Interviewer: What is the target?

Designer: A protein from Hyphomicrobiales bacteria containing a CdiI immunity domain, possibly just one domain of the full protein. The site spans several helices and two loops, mixing charged side chains with exposed greasy ones.

Interviewer: The target sequence is: MSEADDLFELDQLIRAYLHQDMELEAASVPEAIGRYARLNDERTKASLAAAMDLFLHRFHNDLHAEFARRYRYDFMPDELGLDVPGFFQMVRAILADPAAYRRYETGGRAAHG

The starting antibody Fv is: VH: QVQLVQSGAEVKKPGASVKVSCRASGYNIRRLVIHWVRQAPGQGLEWMGWSYERYGETNYTQKFQGRVTLTTDTSINTAYMELSRLRPDDTAVYYCARLQRLTVFSYGLEPWGQGTLVTVSS VL: QSVLTQPPSASGSPGQSVTISCTGTSNDDGDYIPDSWYQHHPGKAPKLMIYEVNKRPSGVPDRFSGSKSGNTASLTVSGLQAEDEADYYCNSMRNGDNSVFGGGTKLTVL

This is the structural model for those sequences.
Amino acid sequence: MSEADDLFELDQLIRAYLHQDMELEAASVPEAIGRYARLNDERTKASLAAAMDLFLHRFHNDLHAEFARRYRYDFMPDELGLDVPGFFQMVRAILADPAAYRRYETGGRAAHG
Amino acid sequence: QVQLVQSGAEVKKPGASVKVSCRASGYNIRRLVIHWVRQAPGQGLEWMGWSYERYGETNYTQKFQGRVTLTTDTSINTAYMELSRLRPDDTAVYYCARLQRLTVFSYGLEPWGQGTLVTVSS
Amino acid sequence: QSVLTQPPSASGSPGQSVTISCTGTSNDDGDYIPDSWYQHHPGKAPKLMIYEVNKRPSGVPDRFSGSKSGNTASLTVSGLQAEDEADYYCNSMRNGDNSVFGGGTKLTVL
């Protein structure tokens, strides 16, 4: 089993919803995650949660570097002032309650740009 | 849509430097990975390097280390390629191009600037 | 110089098909597997014609097709037209980092 298969749904979130052209479809990263949550079924969202857990476990000594190796040309959590675990926690919160995304959009977040 | 518009043609003497600009529209250039590629007369496309202002990163082929400098001025949304100690064989058309995510699995260079002819002659 | 090897030229008559090959090799930076093709008319910007071995961007005619066998990619241009006369470059781009072009193939339409 390749690493790409194990982390497929994380790749889908970052590369398909949060990439450079995201602003054509969503006004913010939290809103794009909310869009993901509405467009995907519960099985897919569970697979994303599992992929995030796997990432944290597999790369626990190297989270930033591995996230950057995979996604630096698409999206990095530092746009939001978050590290990888904090970003994954935000993703989980929005998956559980899509209306919560607005809490992460404003209020002095470092993603101003 | 992202568009890249380059500065006009330049004529330089050997030993001089040239600075080619690449202005982006449609996106903040800070978030773009800009590649530079040249083509000398009768030669193929030659990749030179890239810059990524978001992290202050550059990468050059070994051939151009020490002579090429890639910079970005985000206030005017413009990337620059400067080539120093010019030689006649640096005569070429110089292109900028954006690294574009095409699918979950791939990137490509799209769009490209229109090209800038740099002629080095005495 | 290039770790992607192409024939320097190819030719065909209008309406015919031509196939251009591109073979990758290894160097100190790793293996180079060609996966994309660019068309370049002199005086214009290069244009992406094929990516992911066999996919076409929007606006590229379906008479352009790609394939791969091992470390050799092929671009096939069928139904040749005069405007297909151009230089064609294969490319390999690992994770968007290092890009490398083949030496190029000049396609002449007779």
């Amino acid at each position: 089993m390749s690493e790409a298969d194990d982390l497929f749904e994380l790749d889908q979130l970052i590369r398909a919803y949060l990439h450079q052209d995201m602003e054509l479809e969503a006004a913010s990263v939290p809103e794009a995650i909310g869009r993901y949550a509405r467009l995907n079924d519960e099985r897919t969202k569970a697979s994303l949660a599992a992929a995030m857990d796997l990432f944290l476990h597999r790369f626990h000594n190297d989270l930033h570097a591995e996230f950057a190796r995979r996604y630096r040309y698409d999206f990095m959590p530092d746009e939001l002032g978050l590290d990888v675990p904090g970003f994954f926690q935000m993703v989980r919160a929005i998956l559980a309650d899509p209306a919560a995304y607005r809490r992460y959009e404003t209020g002095g977040r470092a993603a101003h740009g | 849509q992202v568009q890249l518009v380059q500065s006009g043609a330049e004529v330089k003497k050997p030993g001089a430097s040239v600075k080619v600009s690449c202005r982006a529209s449609g996106y903040n250039i800070r978030r773009l990975v800009i590649h530079w590629v040249r083509q000398a007369p009768g030669q193929g496309l030659e990749w030179m390097g890239w810059s990524y202002e978001r992290y202050g990163e550059t990468n050059y082929t070994q051939k151009f280390q020490g002579r090429v400098t890639l910079t970005t001025d985000t206030s005017i949304n413009t990337a620059y390629m400067e080539l120093s100690r010019l030689r006649p064989d640096d005569t070429a058309v110089y292109y900028c191009a954006r690294l574009q995510r095409l699918t979950v699995f791939s990137y490509g260079l799209e769009p490209w600037g229109q090209g800038t002819l740099v002629t080095v002659s005495s | 110089q290039s770790v992607l090897t192409q024939p320097p030229s190819a030719s065909g008559s209008p309406g015919q098909s031509v196939t251009i090959s591109c073979t990758g090799t290894s160097n100190d930076d790793g293996d180079y597997i060609p996966d994309s093709w660019y068309q370049h008319h002199p005086g214009k910007a290069p244009k992406l014609m094929i990516y992911e071995v066999n996919k076409r961007p929007s606006g590229v005619p379906d008479r352009f097709s790609g394939s791969k066998s091992g470390n050799t990619a092929s671009l096939t241009v069928s139904g040749l037209q005069a405007e297909d006369e151009a230089d064609y470059y294969c490319n390999s781009m690992r994770n968007g980092d290092n890009s490398v072009f083949g030496g190029g193939t000049k396609l002449t339409v007779l």

How should I read the results?

Designer: Every structure is modelled, and each effect reflects a computed assessment of the interface rather than a measurement. Numbering runs sequentially along each chain. The starting antibody is our current lead.

Interviewer: Take heavy-chain Tyr52 to Met and Arg101 to Glu. Tyr52 touches target Arg72 and Tyr73; Arg101 lies against target Arg15 and salt-bridges Asp74. Is this design predicted to bind less well than the current lead?

Designer: Yes, predicted binding is far weaker, with no reliable pose. Glutamate might repel target Asp74, but losing the aromatic ring could also matter.

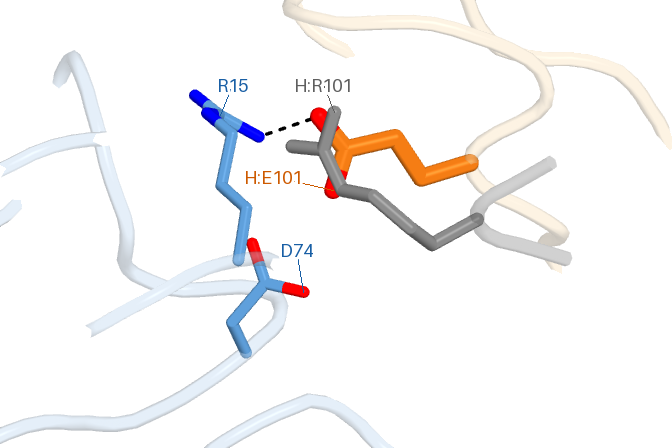
Heavy-chain Arg101 to Glu near target Arg15 and Asp74, with the old side chain gray, the new one orange and target residues blue. Only one of the repeated predictions is pictured each time, with dashes for its possible hydrogen bonds; the description keeps to bonds found in a majority of the models.

Interviewer: Now heavy-chain Tyr27 to Arg, Arg98 to Phe and Tyr107 to Phe. The first two contact target Gln20 and Asp21, the third Tyr73 and Asp74. Is predicted binding lower or higher?

Designer: Essentially the same, so the lead stays. Phe98 gives up the salt bridge to target Asp21, but Arg27 forms one, perhaps compensating. Phe107 keeps target Tyr73 while losing the hydrogen bond to Asp74.

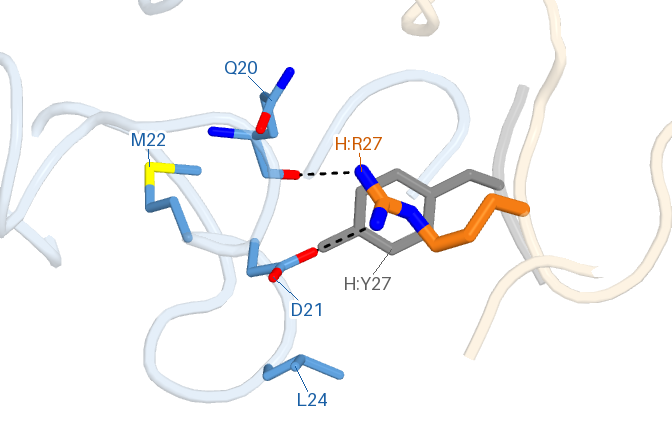
Heavy-chain Tyr27 to Arg near target Gln20 and Asp21.

Interviewer: Heavy-chain Arg31 to Lys comes with light-chain Ile33 to Asp. Arg31 salt-bridges target Glu23 and Glu79; Ile33 has no steady contact. Gain, loss or wash?

Designer: A predicted wash, and neither is kept. Lys31 retains only the bridge to target Glu23, so a positive charge may suffice here. Asp33 makes no steady contact either.

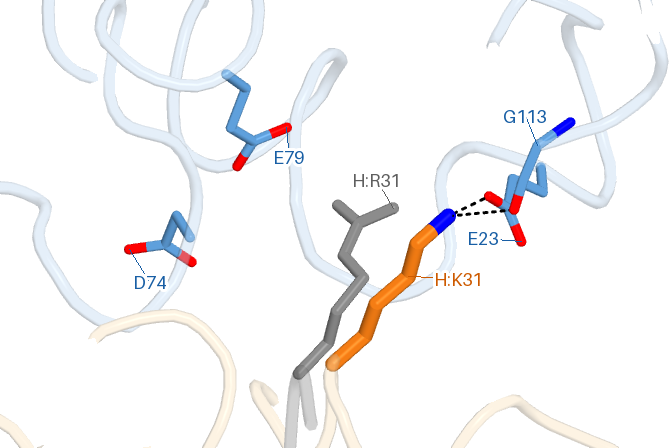
Heavy-chain Arg31 to Lys near target Glu23 and Glu79.

Interviewer: Consider heavy-chain Tyr52 to Phe, Arg54 to Tyr and Tyr55 to Phe. Tyr52 hydrogen-bonds to the backbone of target Arg72, Arg54 pairs with Glu79, and Tyr55 meets Met76 and Asp78. Is predicted binding preserved?

Designer: Preserved and improved, in the prediction, so this becomes the current lead. Phe52 rests on target Arg72 and Tyr73, Tyr54 on Met76, and Phe55 on Ala68, Arg72 and Met76. Covering this greasy patch seems to outweigh the lost polar bonds, though no single edit can take credit.

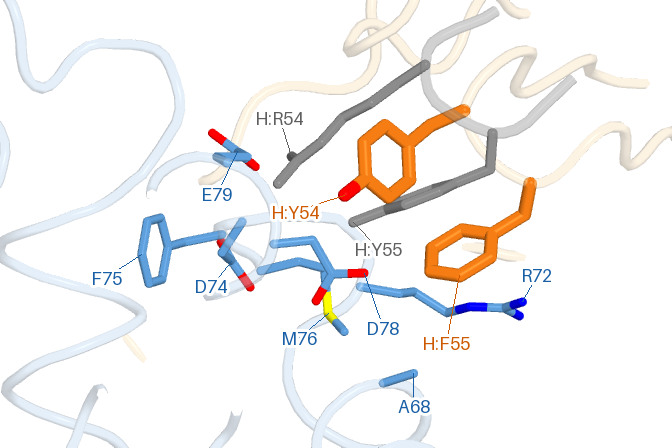
Heavy-chain Arg54 to Tyr and Tyr55 to Phe near target Ala68, Arg72, Met76, Asp78 and Glu79.

Interviewer: What about heavy-chain Phe52 to Tyr, Arg101 to Tyr and Val104 to His? Phe52 covers target Arg72 and Tyr73, Arg101 meets Arg15, His19 and Asp74, and Val104 touches Gln12 and Arg15. Is this design expected to bind less well?

Designer: Yes, it is expected to bind much less well, and the placement is uncertain. The starting antibody accommodates Tyr52, so I suspect the lost salt bridge or crowding at position 104.

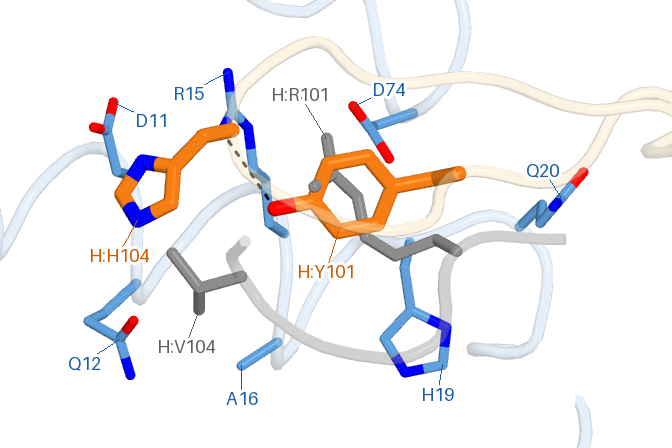
Heavy-chain Arg101 to Tyr and Val104 to His near target Gln12, Arg15, His19 and Asp74.

Interviewer: This design pairs heavy-chain Phe55 to Ile with light-chain Gly96 to Ala. Phe55 spans target Ala68, Arg72 and Met76, while Gly96 grazes Tyr73. Does modelled binding fall or rise?

Designer: It falls. Ala96 settles against target Tyr73, but Ile55 keeps only Arg72. The shorter, branched side chain probably covers too little.

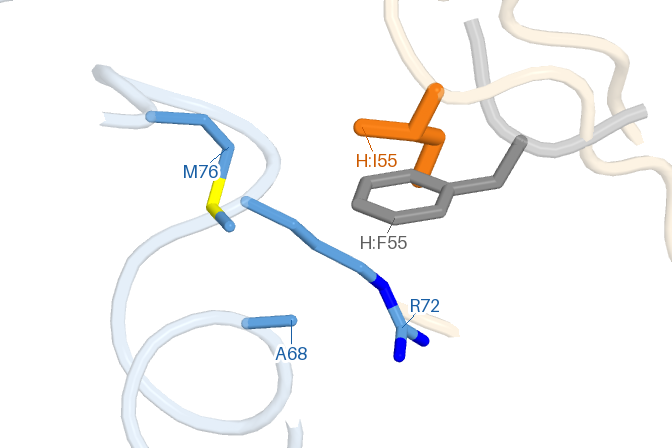
Heavy-chain Phe55 to Ile near target Ala68, Arg72 and Met76.

Interviewer: Take heavy-chain Tyr27 to Arg, Leu99 to Phe and Gln100 to Glu. Tyr27 touches target Gln20 and Glu23, Leu99 meets Gln20 and Tyr73, and Gln100 hydrogen-bonds to Asp21. Gain, loss or wash?

Designer: A large predicted loss. Arg27 bridges to target Asp21 and Glu23, and Phe99 keeps Tyr73, but Glu100 puts a negative charge beside Asp21. That repulsion is a plausible cause.

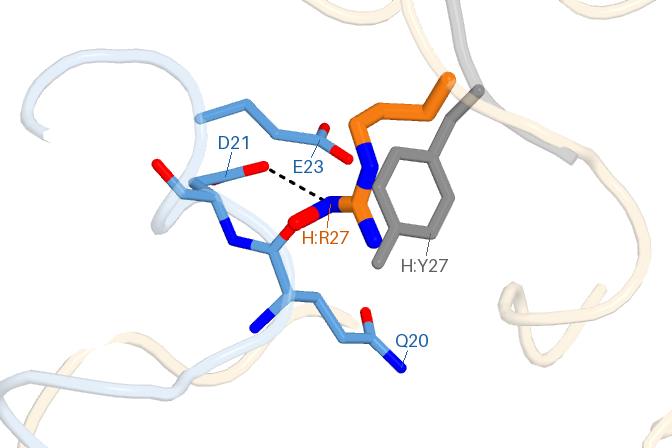
Heavy-chain Tyr27 to Arg near target Gln20, Asp21 and Glu23.

Interviewer: Now heavy-chain Tyr54 to Met, Arg98 to His and Val104 to Trp. Tyr54 contacts target Met76, Arg98 meets Gln20 and Asp21, and Val104 touches Gln12 and Arg15. Does modelled binding hold up?

Designer: No, it is predicted to drop sharply, with no dependable pose. Tryptophan may be too bulky against the target helix, and histidine is a poor partner for aspartate, but the edits can't be separated.

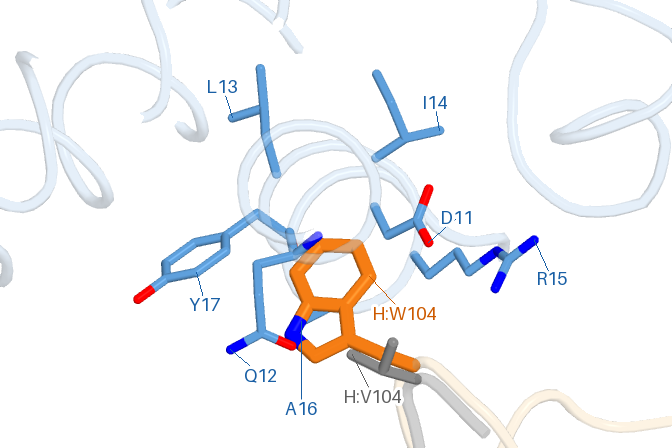
Heavy-chain Val104 to Trp, overlaid on the earlier design's pose, near target Gln12 and Arg15.

Interviewer: Consider heavy-chain Arg31 to Tyr, Tyr54 to Arg and Arg101 to Gly. Arg31 bonds to target Glu79 and the backbone of Arg72 and Asp74, Tyr54 touches Met76, and Arg101 pairs with Asp74. Would predicted binding fall below the current lead's?

Designer: Yes, it is predicted to be far weaker, and the model finds no convincing arrangement. Arg54 is tolerated in the starting antibody, so removing the other two arginines seems the likelier problem.

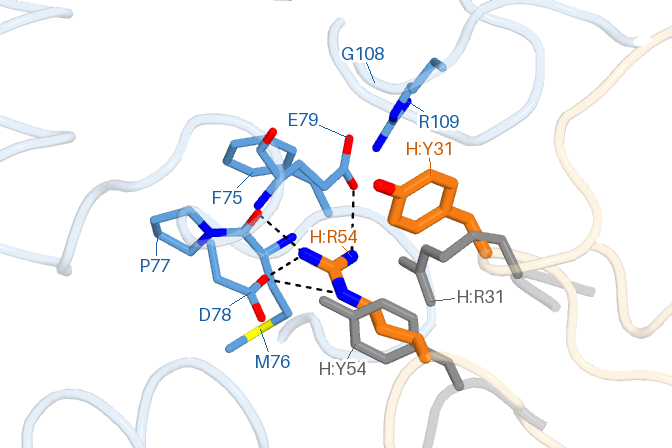
Heavy-chain Arg31 to Tyr and Tyr54 to Arg near target Met76, Asp78 and Glu79.

Interviewer: Heavy-chain Gln100 to Arg comes with light-chain Asp97 to Glu. The old residues hydrogen-bond to target Asp21 and Tyr73, respectively. Is predicted binding lower or higher?

Designer: Higher, making this the current lead. Arg100 salt-bridges target Asp21, while the longer Glu97 keeps its hydrogen bond and also leans against Tyr73. Either the charge pairing or the extra reach could be responsible.

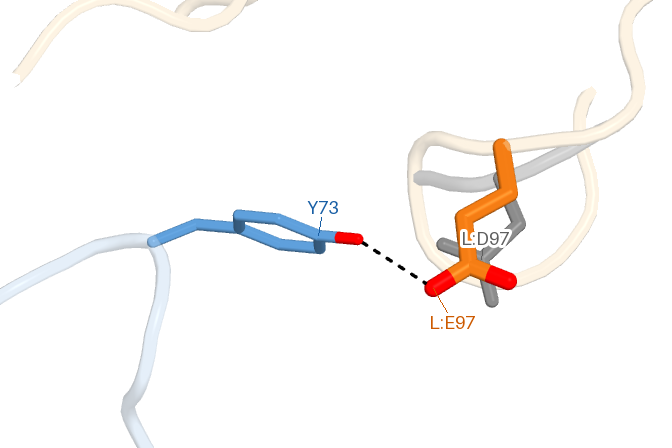
Light-chain Asp97 to Glu near target Tyr73.

Interviewer: What about heavy-chain Phe55 to Leu and Arg100 to Lys? Phe55 covers target Arg72 and Met76, and Arg100 pairs with Asp21. Gain, loss or wash?

Designer: A predicted loss. Leu55 lets go of target Met76 and Lys100 only brushes Asp21. Light-chain Glu97 gains a bridge to target Arg72, apparently not enough to compensate.

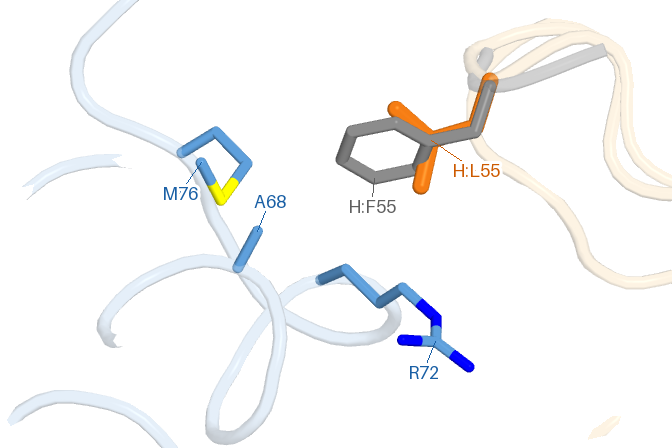
Heavy-chain Phe55 to Leu near target Ala68, Arg72 and Met76.

Interviewer: Here heavy-chain Arg31 to Leu and Phe55 to Leu join light-chain Glu97 to Leu. Arg31 engages target Glu79 and nearby backbone, Phe55 covers Arg72 and Met76, and Glu97 bonds to Tyr73. Is modelled binding preserved?

Designer: No, predicted binding is greatly reduced, with no trustworthy pose. Leucine's side chain cannot hydrogen-bond, so the lost polar links probably add to the cost of removing the ring.

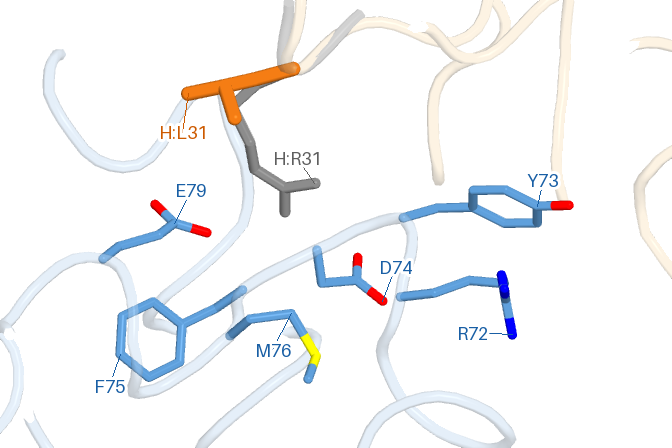
Heavy-chain Arg31 to Leu, overlaid on the earlier design's pose, near target Arg72, Asp74 and Glu79.

Interviewer: Take heavy-chain Phe55 to Tyr, Arg98 to Lys and Arg101 to Lys. Phe55 rests on target Arg72 and Met76, while the arginines bridge to Asp21 and Asp74. Is this design expected to bind less well?

Designer: Yes, predicted binding is much weaker, and the pose is unresolved. The charges remain, so arginine's reach and broad hydrogen-bonding tip may matter, although the added hydroxyl could contribute.

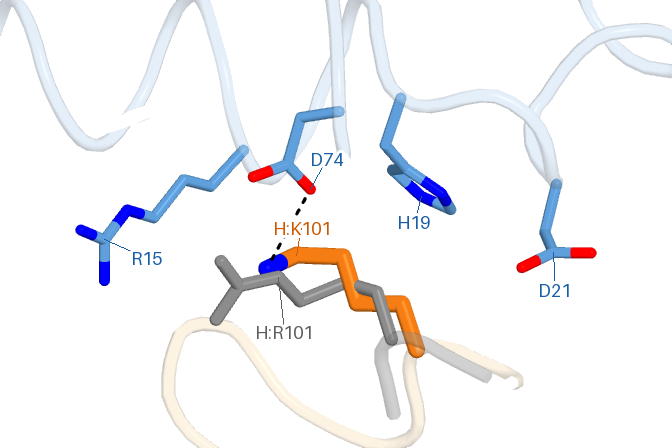
Heavy-chain Arg101 to Lys near target Arg15, His19 and Asp74.

Interviewer: Now heavy-chain Arg100 to Thr and Phe105 to Gln. Arg100 pairs with target Asp21, and Phe105 skims Phe8. Is modelled binding lower or higher?

Designer: Lower. Thr100 hardly reaches target Asp21, and Gln105 has no steady contact. The missing salt bridge is the likelier explanation.

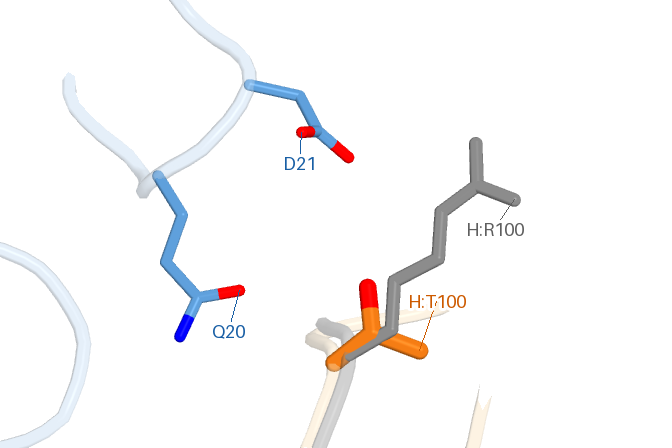
Heavy-chain Arg100 to Thr near target Gln20 and Asp21.

Interviewer: Consider heavy-chain Phe52 to Arg and Tyr54 to Ile. Phe52 lies on target Arg72 and Tyr73; Tyr54 now touches Met76 and Glu79 and hydrogen-bonds to Asp78. Gain, loss or wash?

Designer: A large predicted loss. Arg52 bonds to the backbone of target Arg72 but sits near its positive charge, and Ile54 keeps only Glu79. Repulsion and poorer coverage may both contribute.

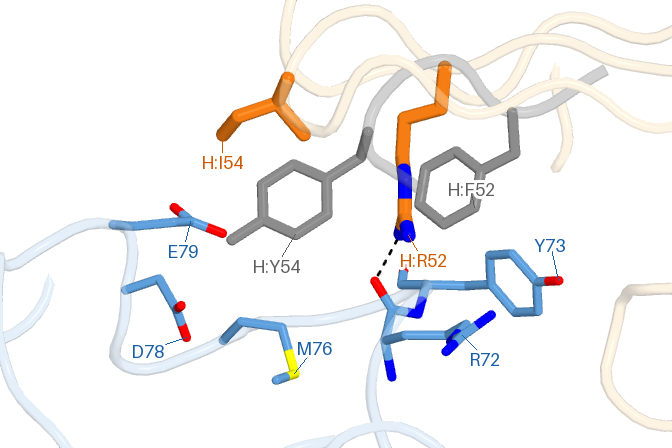
Heavy-chain Phe52 to Arg and Tyr54 to Ile near target Arg72, Tyr73, Met76, Asp78 and Glu79.

Interviewer: What about heavy-chain Arg101 to Lys, Phe105 to Tyr and Tyr107 to Asn? Arg101 meets target Arg15, His19 and Asp74, Phe105 grazes Phe8, and Tyr107 touches Tyr73. Does predicted binding hold up?

Designer: No, it is predicted to fall steeply. Lys101 loses the bridge to target Asp74 yet stays near the like-charged Arg15. Asn107 leaves target Tyr73, and Tyr105 still only grazes Phe8. The lost contacts probably explain it.

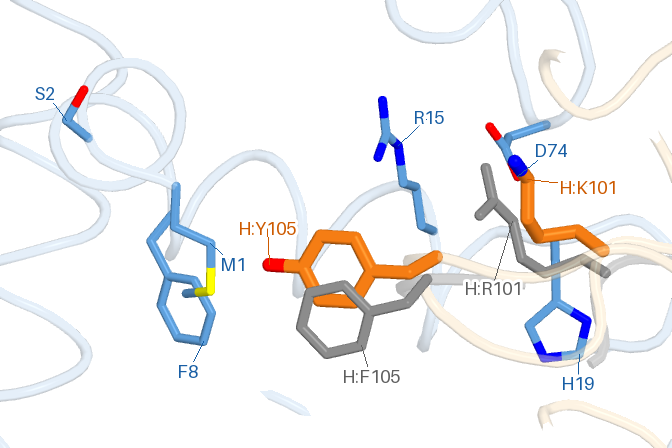
Heavy-chain Arg101 to Lys and Phe105 to Tyr near target Phe8, Arg15, His19 and Asp74.

Interviewer: Which design comes out best overall?

Designer: The current lead, carrying heavy-chain Phe52, Tyr54, Phe55 and Arg100 with light-chain Glu97. It is predicted to bind far better than the start, with moderate confidence in the interface.

Its sequence is: VH: QVQLVQSGAEVKKPGASVKVSCRASGYNIRRLVIHWVRQAPGQGLEWMGWSFEYFGETNYTQKFQGRVTLTTDTSINTAYMELSRLRPDDTAVYYCARLRRLTVFSYGLEPWGQGTLVTVSS VL: QSVLTQPPSASGSPGQSVTISCTGTSNDDGDYIPDSWYQHHPGKAPKLMIYEVNKRPSGVPDRFSGSKSGNTASLTVSGLQAEDEADYYCNSMRNGENSVFGGGTKLTVL

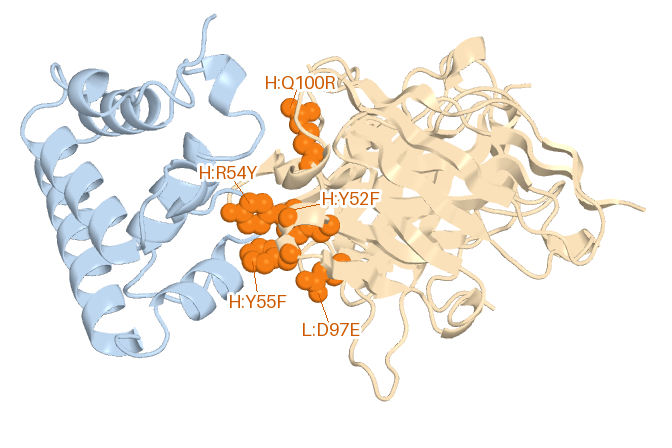
The whole final complex, with the target pale blue, the binder pale orange and side chains differing from the start as orange spheres.

Interviewer: So what does this target want from a binder?

Designer: The predictions favor aromatic cover over target Arg72, Tyr73 and Met76, supplied by heavy-chain Phe52, Tyr54, Phe55 and Tyr107. Light-chain Glu97 adds a hydrogen bond to target Tyr73.

They also favor arginines facing the target's acids: heavy-chain Arg31 at Glu79, Arg98 and Arg100 at Asp21, and Arg101 at Asp74. Every design replacing Arg101 fares far worse, though it never changes alone. Compact heavy-chain Val104 appears to suit the helix at target Gln12 and Arg15.

Since the edits come in groups, the cautions are inferences. On the heavy chain, avoid acids at 100 or 101, positive charge at 52, aliphatic replacements at 54 or 55, and bulk at 104, and don't assume lysine can stand in for arginine at 98, 100 or 101.